# Mutational analysis of a minibinder against a bacterial ester cyclase

Target, a bacterial ester cyclase: MNPIELVRALHEIWNGGDVFSIDAVYAEDFVAHWPASSEVPERRGLEGVRFGVRRIRTAFPDWHERIEDVFSSGDRVASRYISSGTHQGEFWGLAPTGRRIEIQEMSIYRIANGRVAEQWCMFDELARLQQIGVSDTDLQRFARRGEF

Starting binder: MKEGDYTRFNFLLPLPSGSGRLYLAIPYPFPATGKAKVILYSPEGESREYEVSYKAKDMDELYETMLKEAKKLLPRFIEEIQ

The predicted pose of the binder on its target:
Amino acid sequence: MNPIELVRALHEIWNGGDVFSIDAVYAEDFVAHWPASSEVPERRGLEGVRFGVRRIRTAFPDWHERIEDVFSSGDRVASRYISSGTHQGEFWGLAPTGRRIEIQEMSIYRIANGRVAEQWCMFDELARLQQIGVSDTDLQRFARRGEF
Amino acid sequence: MKEGDYTRFNFLLPLPSGSGRLYLAIPYPFPATGKAKVILYSPEGESREYEVSYKAKDMDELYETMLKEAKKLLPRFIEEIQ
């Protein structure tokens, strides 16, 4: 698969598709860099990917990533996508609320040896927490306090 | 990956005065048994640091164990910040 095809396959894995295996798309030494304010900011290796997919689909069984833009340059692929789902399982230690979330995400992927080797992702986790019903007061206190 | 190679989790945990936040970090790769640094924050800005022992064979078990242990700390944290 070319770099863009690899990233499209990656999104299908996260969308719950069974056509592509994690081992065939991701490098064994894969590293993900997510925002420090996310539930689990760092993920590593194939185990880290499997864990991430299970976590997100546990919290949002209908999790979906709709690609808005994708393009490549050299060993990099950029993807801008809309993530959505219904809060039906535990997330951030919170019991399910039944609320729907929808946020924009952007990632840059590094491709090496025909696999996705590294990901840098940006998304607004505070907006997602607000959408599932975390109070504005709690969100403001967390944004002003502690290291993320 | 560089310095501070850690597995990190963030949880929101209920407190009498609102929702508290938990931050934890465990070395990466993590041993099957070990200790994690846990920092709990209150809505009012109080914080306490704890050391928590864990046993986990993979990331799923680590997540579940750390969430469980974090919830056990809440009564102690509440008492300590009064």

All structures and effects on binding were computed from modelled interfaces, not measured.

## Round 1

The binder first received p.Leu12Val/p.Lys71Met. Leu12, on strand 1, shared a backbone hydrogen bond with target Trp92 and nestled among Trp92, Leu94, Leu129, Val134 and Phe142; Lys71, on helix 1, grazed target Gly93. Predicted binding was far weaker, and the starting design remained the template. No reliable pose emerged. Valine may have been too short for this hydrophobic pocket, though neither mutation was tested alone.

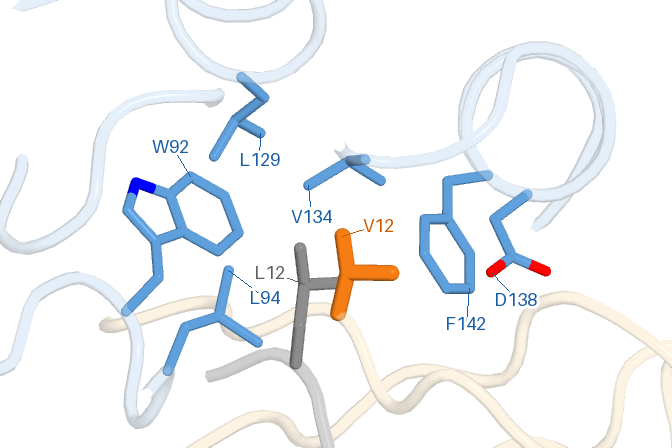
p.Leu12Val overlaid on the earlier pose, with the old side chain gray, the new one orange and target residues, including Trp92 and Phe142, blue. In every panel, a dashed line is a polar contact in that particular model; the description keeps to bonds found in a majority of the models.

## Round 2

In p.Phe9Leu/p.Pro27Ala, binder Phe9 had rested against target Val40 and Phe51, while Pro27, on strand 2, had no stable partner. Predicted binding became much stronger, making this the template. Leu9 kept only Val40, and Ala27 made no lasting contact. The binder shifted, gaining contacts from Arg8 to target Glu147 and from Leu24 to target Phe142 and Phe148, while Ser19 left target Asp138. Either mutation might have allowed this reseating.

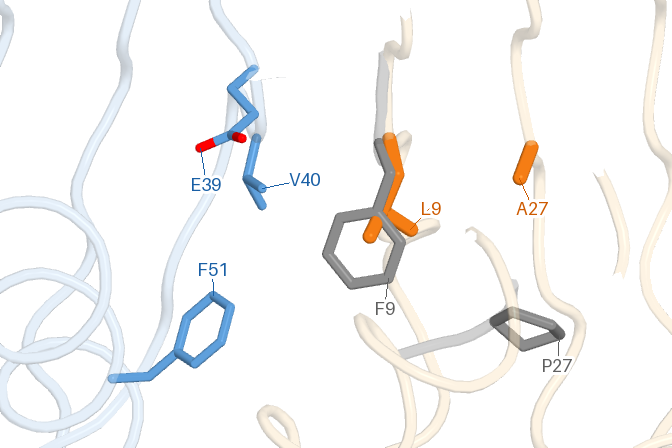
p.Phe9Leu/p.Pro27Ala with target Glu39, Val40 and Phe51.

## Round 3

Next came p.Asp5Glu/p.Tyr28Leu. The binder's loop residue Asp5 formed a salt bridge with target Arg44, and Tyr28, on strand 2, brushed target Glu147. The pair gave far weaker predicted binding and was dropped. Glu5 lost the bridge, Leu28 lay against Arg44, and the pose moved, undoing the binder's Arg8 and Leu24 contacts with target Glu147 and Phe142. Losing that arrangement probably mattered.

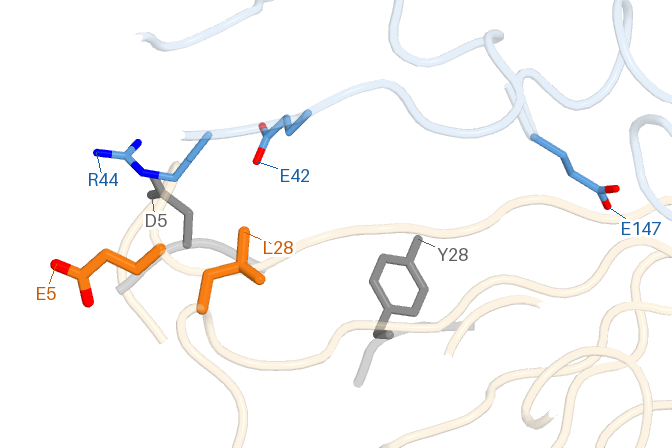
p.Asp5Glu/p.Tyr28Leu with target Glu42, Arg44 and Glu147.

## Round 4

Before p.Arg8Leu/p.Leu24Asn, binder Arg8 lay against target Pro41 and hydrogen-bonded to the Glu147 backbone, while Leu24 contacted target Phe142 and Phe148. Predicted binding weakened sharply, so the template stood. The complex could not be placed with confidence. Leucine lacks arginine's side-chain donors and asparagine suits an aromatic patch poorly, so either could have contributed.

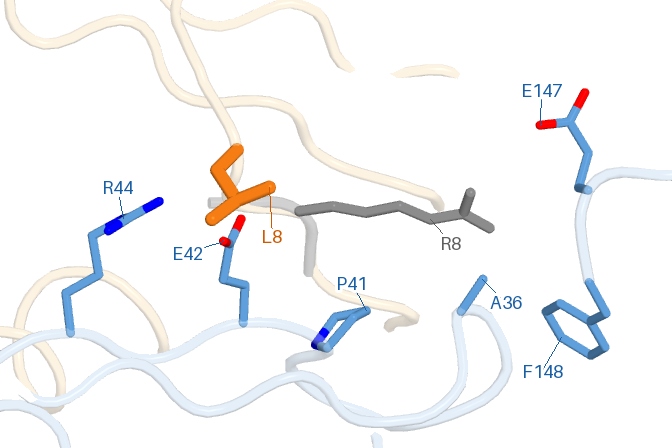
p.Arg8Leu overlaid on the earlier pose, near target Pro41 and Glu147.

## Round 5

The mutations p.Gly45Ala/p.Leu67Met altered binder Gly45, on strand 4 at the edge of target Arg145, and Leu67, on helix 1 against target Gly93. Weaker predicted binding ruled them out. Both new residues kept those contacts, but binder Phe11 lost its packing with target Trp92. The contacts offered no clear cause.

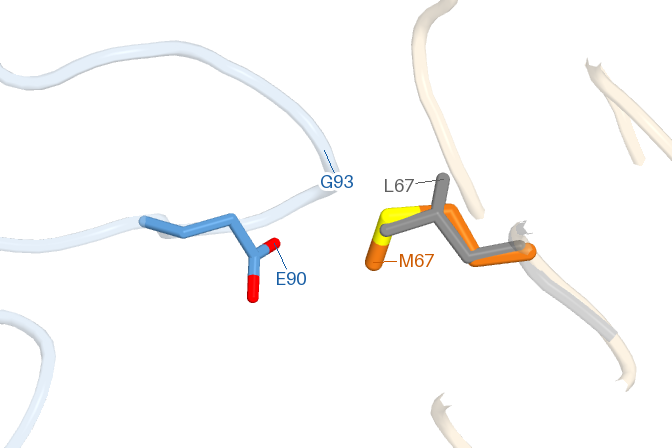
p.Leu67Met with target Glu90 and Gly93.

## Round 6

The single mutation p.Leu9Met replaced the binder leucine lying against target Val40. Predicted binding was stronger, and Met9 entered the template. It only skimmed target Glu39 and Val40, so tighter packing was an unlikely reason. Binder Asp60 no longer sat close to target Glu47, suggesting that the flexible methionine allowed an adjustment that eased their repulsion.

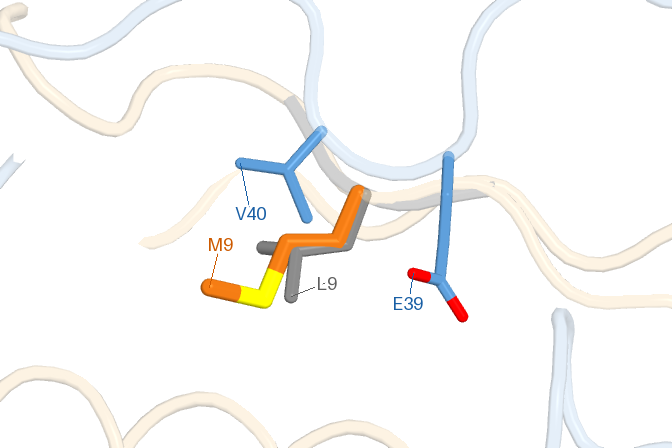
p.Leu9Met with target Glu39 and Val40.

## Round 7

With p.Leu12Lys/p.Glu44Gln, the changes fell on binder Leu12, in the pocket beside target Trp92, and loop residue Glu44, which grazed target Arg145. The variant was set aside with much weaker predicted binding. Lys12 kept the backbone hydrogen bond but lost target Leu129 and Val134, and Gln44 had no steady partner. A charged side chain probably suited the hydrophobic pocket badly; together with round 1, this suggested a preference for leucine.

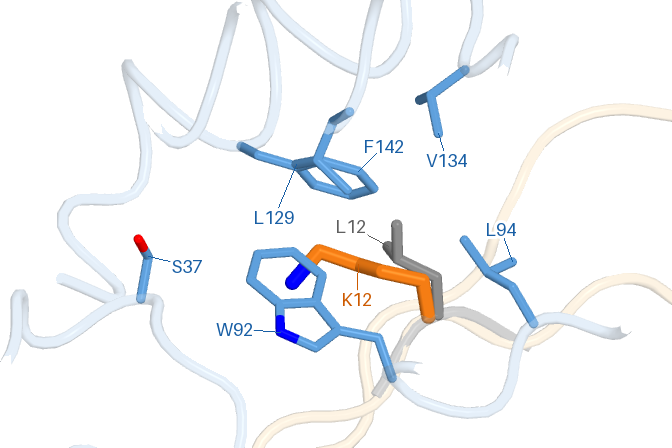
p.Leu12Lys with target Trp92, Leu94, Leu129, Val134 and Phe142.

## Round 8

In p.Leu22Phe/p.Leu67Val, binder Leu22, on strand 2, had contacted target Asp138, and Leu67 had covered target Glu90 and Gly93. Predicted binding was weaker, leaving the template unchanged. Phe22 met target Val134, while Val67 scarcely reached Glu90. Binder Tyr63 also lost Glu90, and Leu12 lost target Phe142. Either mutation may have unsettled these contacts.

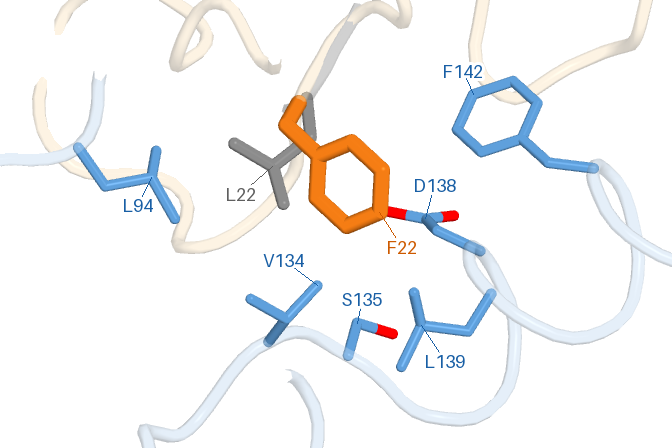
p.Leu22Phe with target Val134, Asp138 and Phe142.

## Round 9

Neither binder residue changed by p.Pro29Ala/p.Val52Ile, on strands 2 and 4 respectively, touched the target consistently. Predicted binding strengthened, and both mutations were carried forward. The new residues likewise made no steady contact, but binder Tyr6 gained contacts with target Glu42 and Arg44, and Arg8 a backbone hydrogen bond to Glu42. The effect was presumably indirect, through the binder's own conformation.

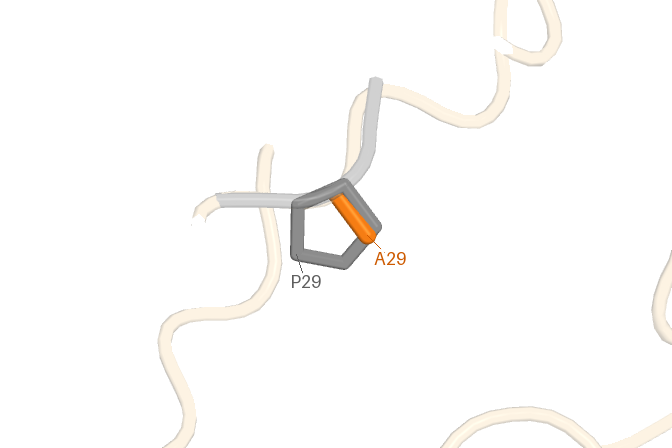
p.Pro29Ala, with no target residue near enough to be drawn.

## Round 10

The pair p.Tyr6Lys/p.Leu22Phe followed. Binder Tyr6 leaned on target Glu42 and bonded through its backbone to Arg44; Leu22 lightly touched target Leu94, Val134, Asp138 and Phe142. The variant showed weaker predicted binding and was not kept. Lys6 retained only the backbone bond, Phe22 again met Val134, and binder Leu67 lost target Glu90. Losing the ring at position 6 or adding one at 22 could have been responsible.

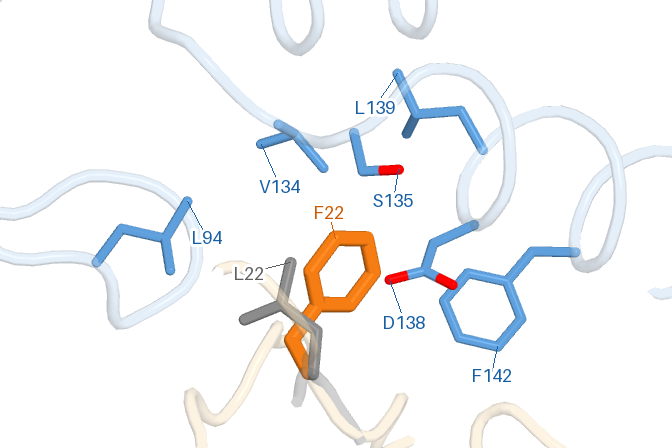
p.Leu22Phe with target Leu94, Val134, Asp138 and Phe142.

## Round 11

Before p.Ile26His/p.Tyr63Val, binder Ile26 rested on target Glu147. Tyr63, on helix 1, hydrogen-bonded to target Glu39, Arg55 and Glu90 and also contacted Val40 and Phe51. Predicted binding came out weaker, and the template was retained. His26 added a hydrogen bond to the Glu147 backbone, but Val63 kept only Phe51. Losing tyrosine's reach and hydroxyl likely outweighed that gain.

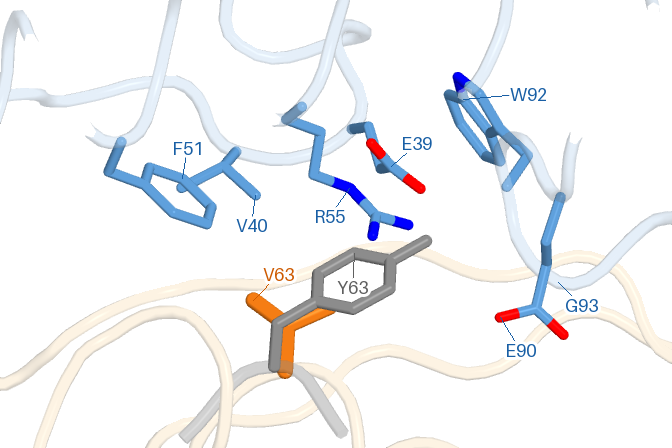
p.Tyr63Val with target Glu39, Phe51, Arg55 and Glu90.

## Round 12

On its own, p.Phe11Met replaced the strand 1 ring that the binder set against target Trp92. It made predicted binding weaker and was discarded. Met11 only brushed Trp92, and binder Tyr6 and Arg8 lost their contacts with target Glu42. An aromatic ring probably supported the tryptophan better than a flexible chain did.

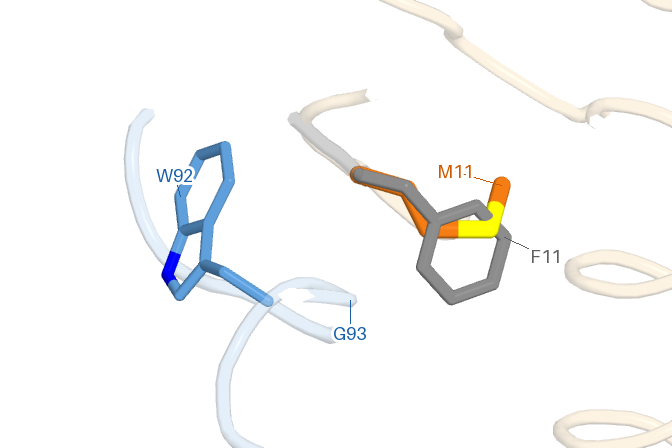
p.Phe11Met with target Trp92 and Gly93.

## Round 13

In p.Asn10Tyr/p.Gly45Asp, binder Asn10 had hydrogen-bonded to the backbones of target Ser38 and Glu39 and touched Trp92, while Gly45 bordered target Arg145. Predicted binding was essentially unchanged, so the template stayed. Tyr10 kept Glu39 and Trp92, traded Ser38 for target Ala36 and reached Pro41; Asp45 formed a salt bridge with Arg145. These gains may have been offset as binder Arg8, Ile26 and Tyr41 lost contacts with target Glu147.

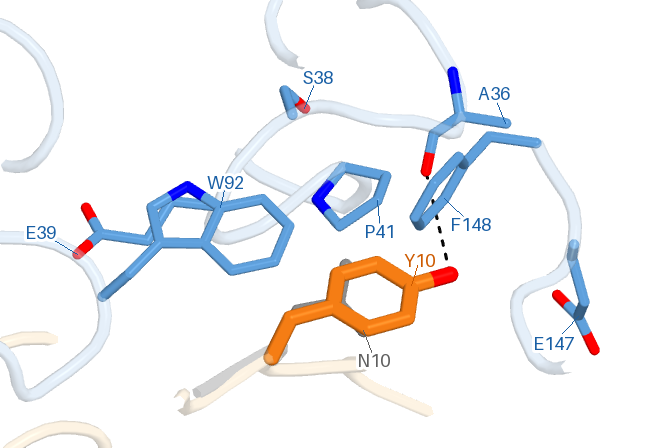
p.Asn10Tyr with target Ala36, Ser38, Glu39, Pro41 and Trp92.

## Round 14

The mutations p.Leu22Tyr/p.Pro43Arg replaced binder Leu22, loosely placed near target Leu94 and Val134, and loop residue Pro43, which skimmed target Arg141 and Arg145. Predicted binding weakened, and neither was adopted. Tyr22 settled against Leu94 and Val134. Arg43 formed a salt bridge with target Asp138 but approached the like-charged Arg141. That repulsion may have contributed, although every variant with a ring at position 22 had fared worse.

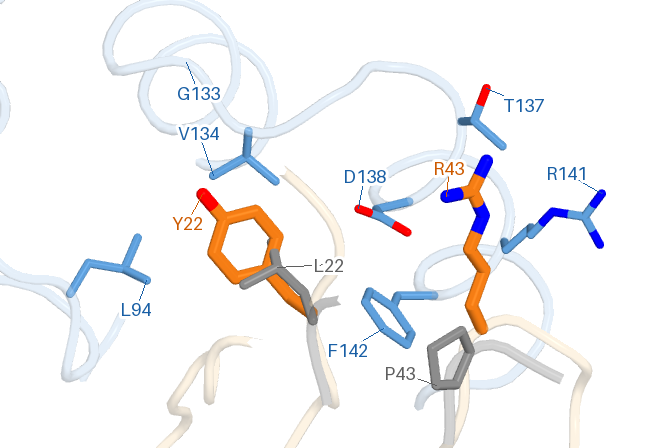
p.Leu22Tyr/p.Pro43Arg with target Leu94, Val134, Asp138 and Arg141.

## Round 15

Adjacent binder residues changed in p.Met9Trp/p.Asn10Gly: Met9 contacted target Val40, and Asn10 engaged target Ser38, Glu39 and Trp92. Weaker predicted binding left the template in place. Trp9 spread across target Val40, Pro41 and Phe51, whereas Gly10 kept only the backbone bond to Glu39. Bulk at position 9 or the missing side chain at 10 may have disturbed the strand, since binder Arg8 lost Pro41.

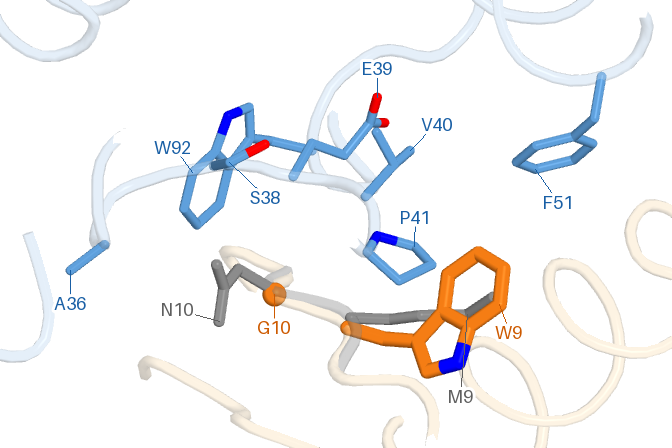
p.Met9Trp/p.Asn10Gly with target Glu39, Val40, Pro41, Phe51 and Trp92.

## Round 16

Before p.Tyr6Trp/p.Tyr28Pro, binder Tyr6 engaged target Glu42 and Arg44, and Tyr28 lightly touched target Glu147. Predicted binding was far weaker, and the pair was rejected. Trp6 only grazed Glu42, Pro28 had no stable partner, and the binder shifted, losing contacts with target Phe142 and Glu147. Proline can distort a strand, but the similar shift in round 3 suggested that losing Tyr28 itself might matter.

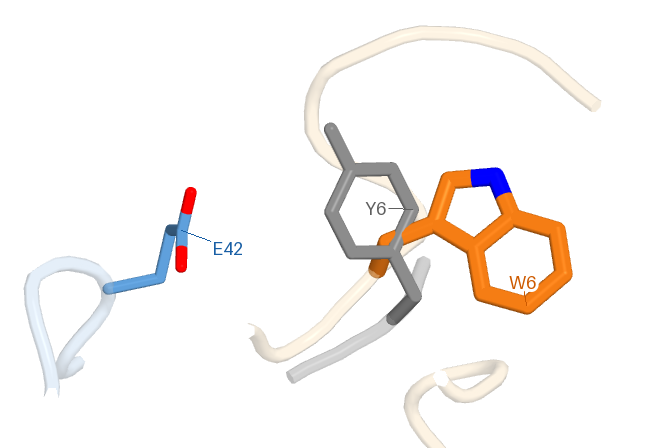
p.Tyr6Trp with target Glu42.

## Round 17

The lone mutation p.Pro43Glu replaced the binder proline bordering target Arg141 and Arg145. Predicted binding hardly moved, and the template was kept. Glu43 formed a salt bridge with Arg141 but lay near target Asp138, mirroring round 14. With opposite charges side by side on the target, attraction and repulsion plausibly cancelled.

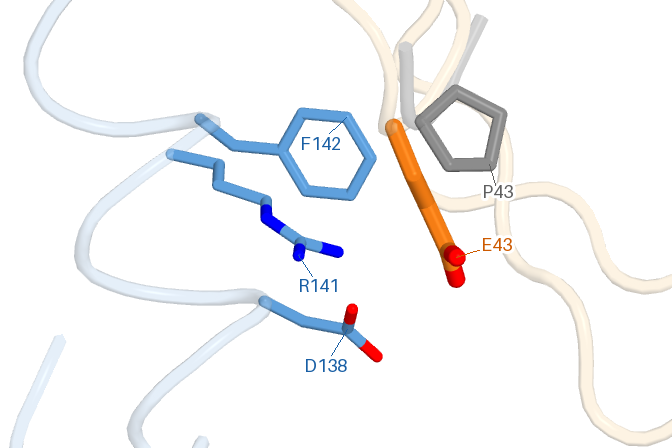
p.Pro43Glu with target Asp138, Arg141 and Phe142.

## Round 18

In p.Pro14Ile/p.Leu24Ser, binder Pro14, on strand 1, had brushed target Leu94, and Leu24 had rested on target Phe142. The result was weaker predicted binding, so both were dropped. Ile14 pressed against Leu94, and Ser24 kept Phe142 while hydrogen-bonding to target Arg145, but binder Leu12 lost target Val134. As in round 4, a polar residue at 24 may have served the aromatic patch less well.

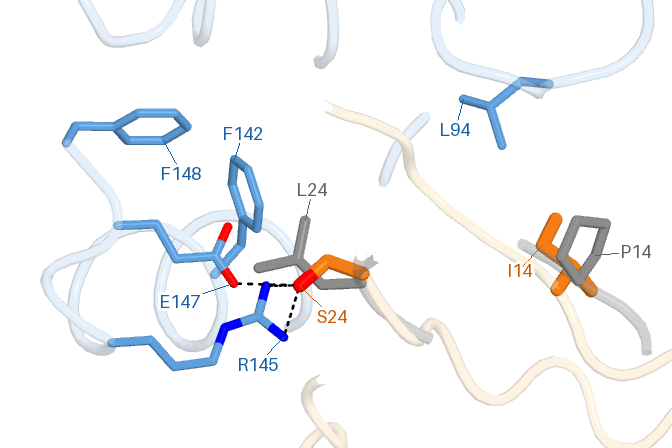
p.Pro14Ile/p.Leu24Ser with target Leu94, Phe142 and Arg145.

## The resulting design and the target's preferences

The best design was the template from round 9, carrying p.Phe9Met/p.Pro27Ala/p.Pro29Ala/p.Val52Ile. Its interface was confidently modelled, and its predicted binding was far stronger than that of the starting design.

Final binder: MKEGDYTRMNFLLPLPSGSGRLYLAIAYAFPATGKAKVILYSPEGESREYEISYKAKDMDELYETMLKEAKKLLPRFIEEIQ

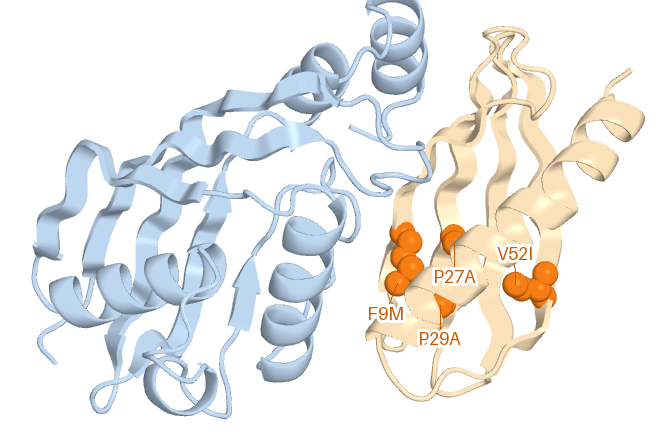
The whole final complex, with the target pale blue, the binder pale orange and side chains differing from the start as orange spheres.

The predictions favored a binder whose first strand made backbone hydrogen bonds with target Glu39 and Trp92. Along it, they favored leucine at 12 for the hydrophobic pocket, an aromatic ring at 11 against Trp92, and flexible methionine at 9 beside target Val40. Position 10 appeared to accept asparagine or tyrosine, while Tyr6 and Arg8 held the target loop around Glu42. Elsewhere, the favored binder kept Leu24 against target Phe142, Tyr63 among target Glu39, Arg55 and Glu90, and Leu67 over target Gly93. Only the preferences at 9 and 11 were isolated by single mutations; the rest were inferred from pairs.

The predictions argued against shortening or charging binder position 12, placing a ring at 22 or a polar residue at 24, and replacing Tyr28. Charge at 43 brought no benefit beside target Asp138 and Arg141. New contacts often came with the loss of existing ones, whereas the favored variants carried a nonaromatic hydrophobic residue at 9 and, away from the interface, alanines in place of the strand 2 prolines, alongside Ile52.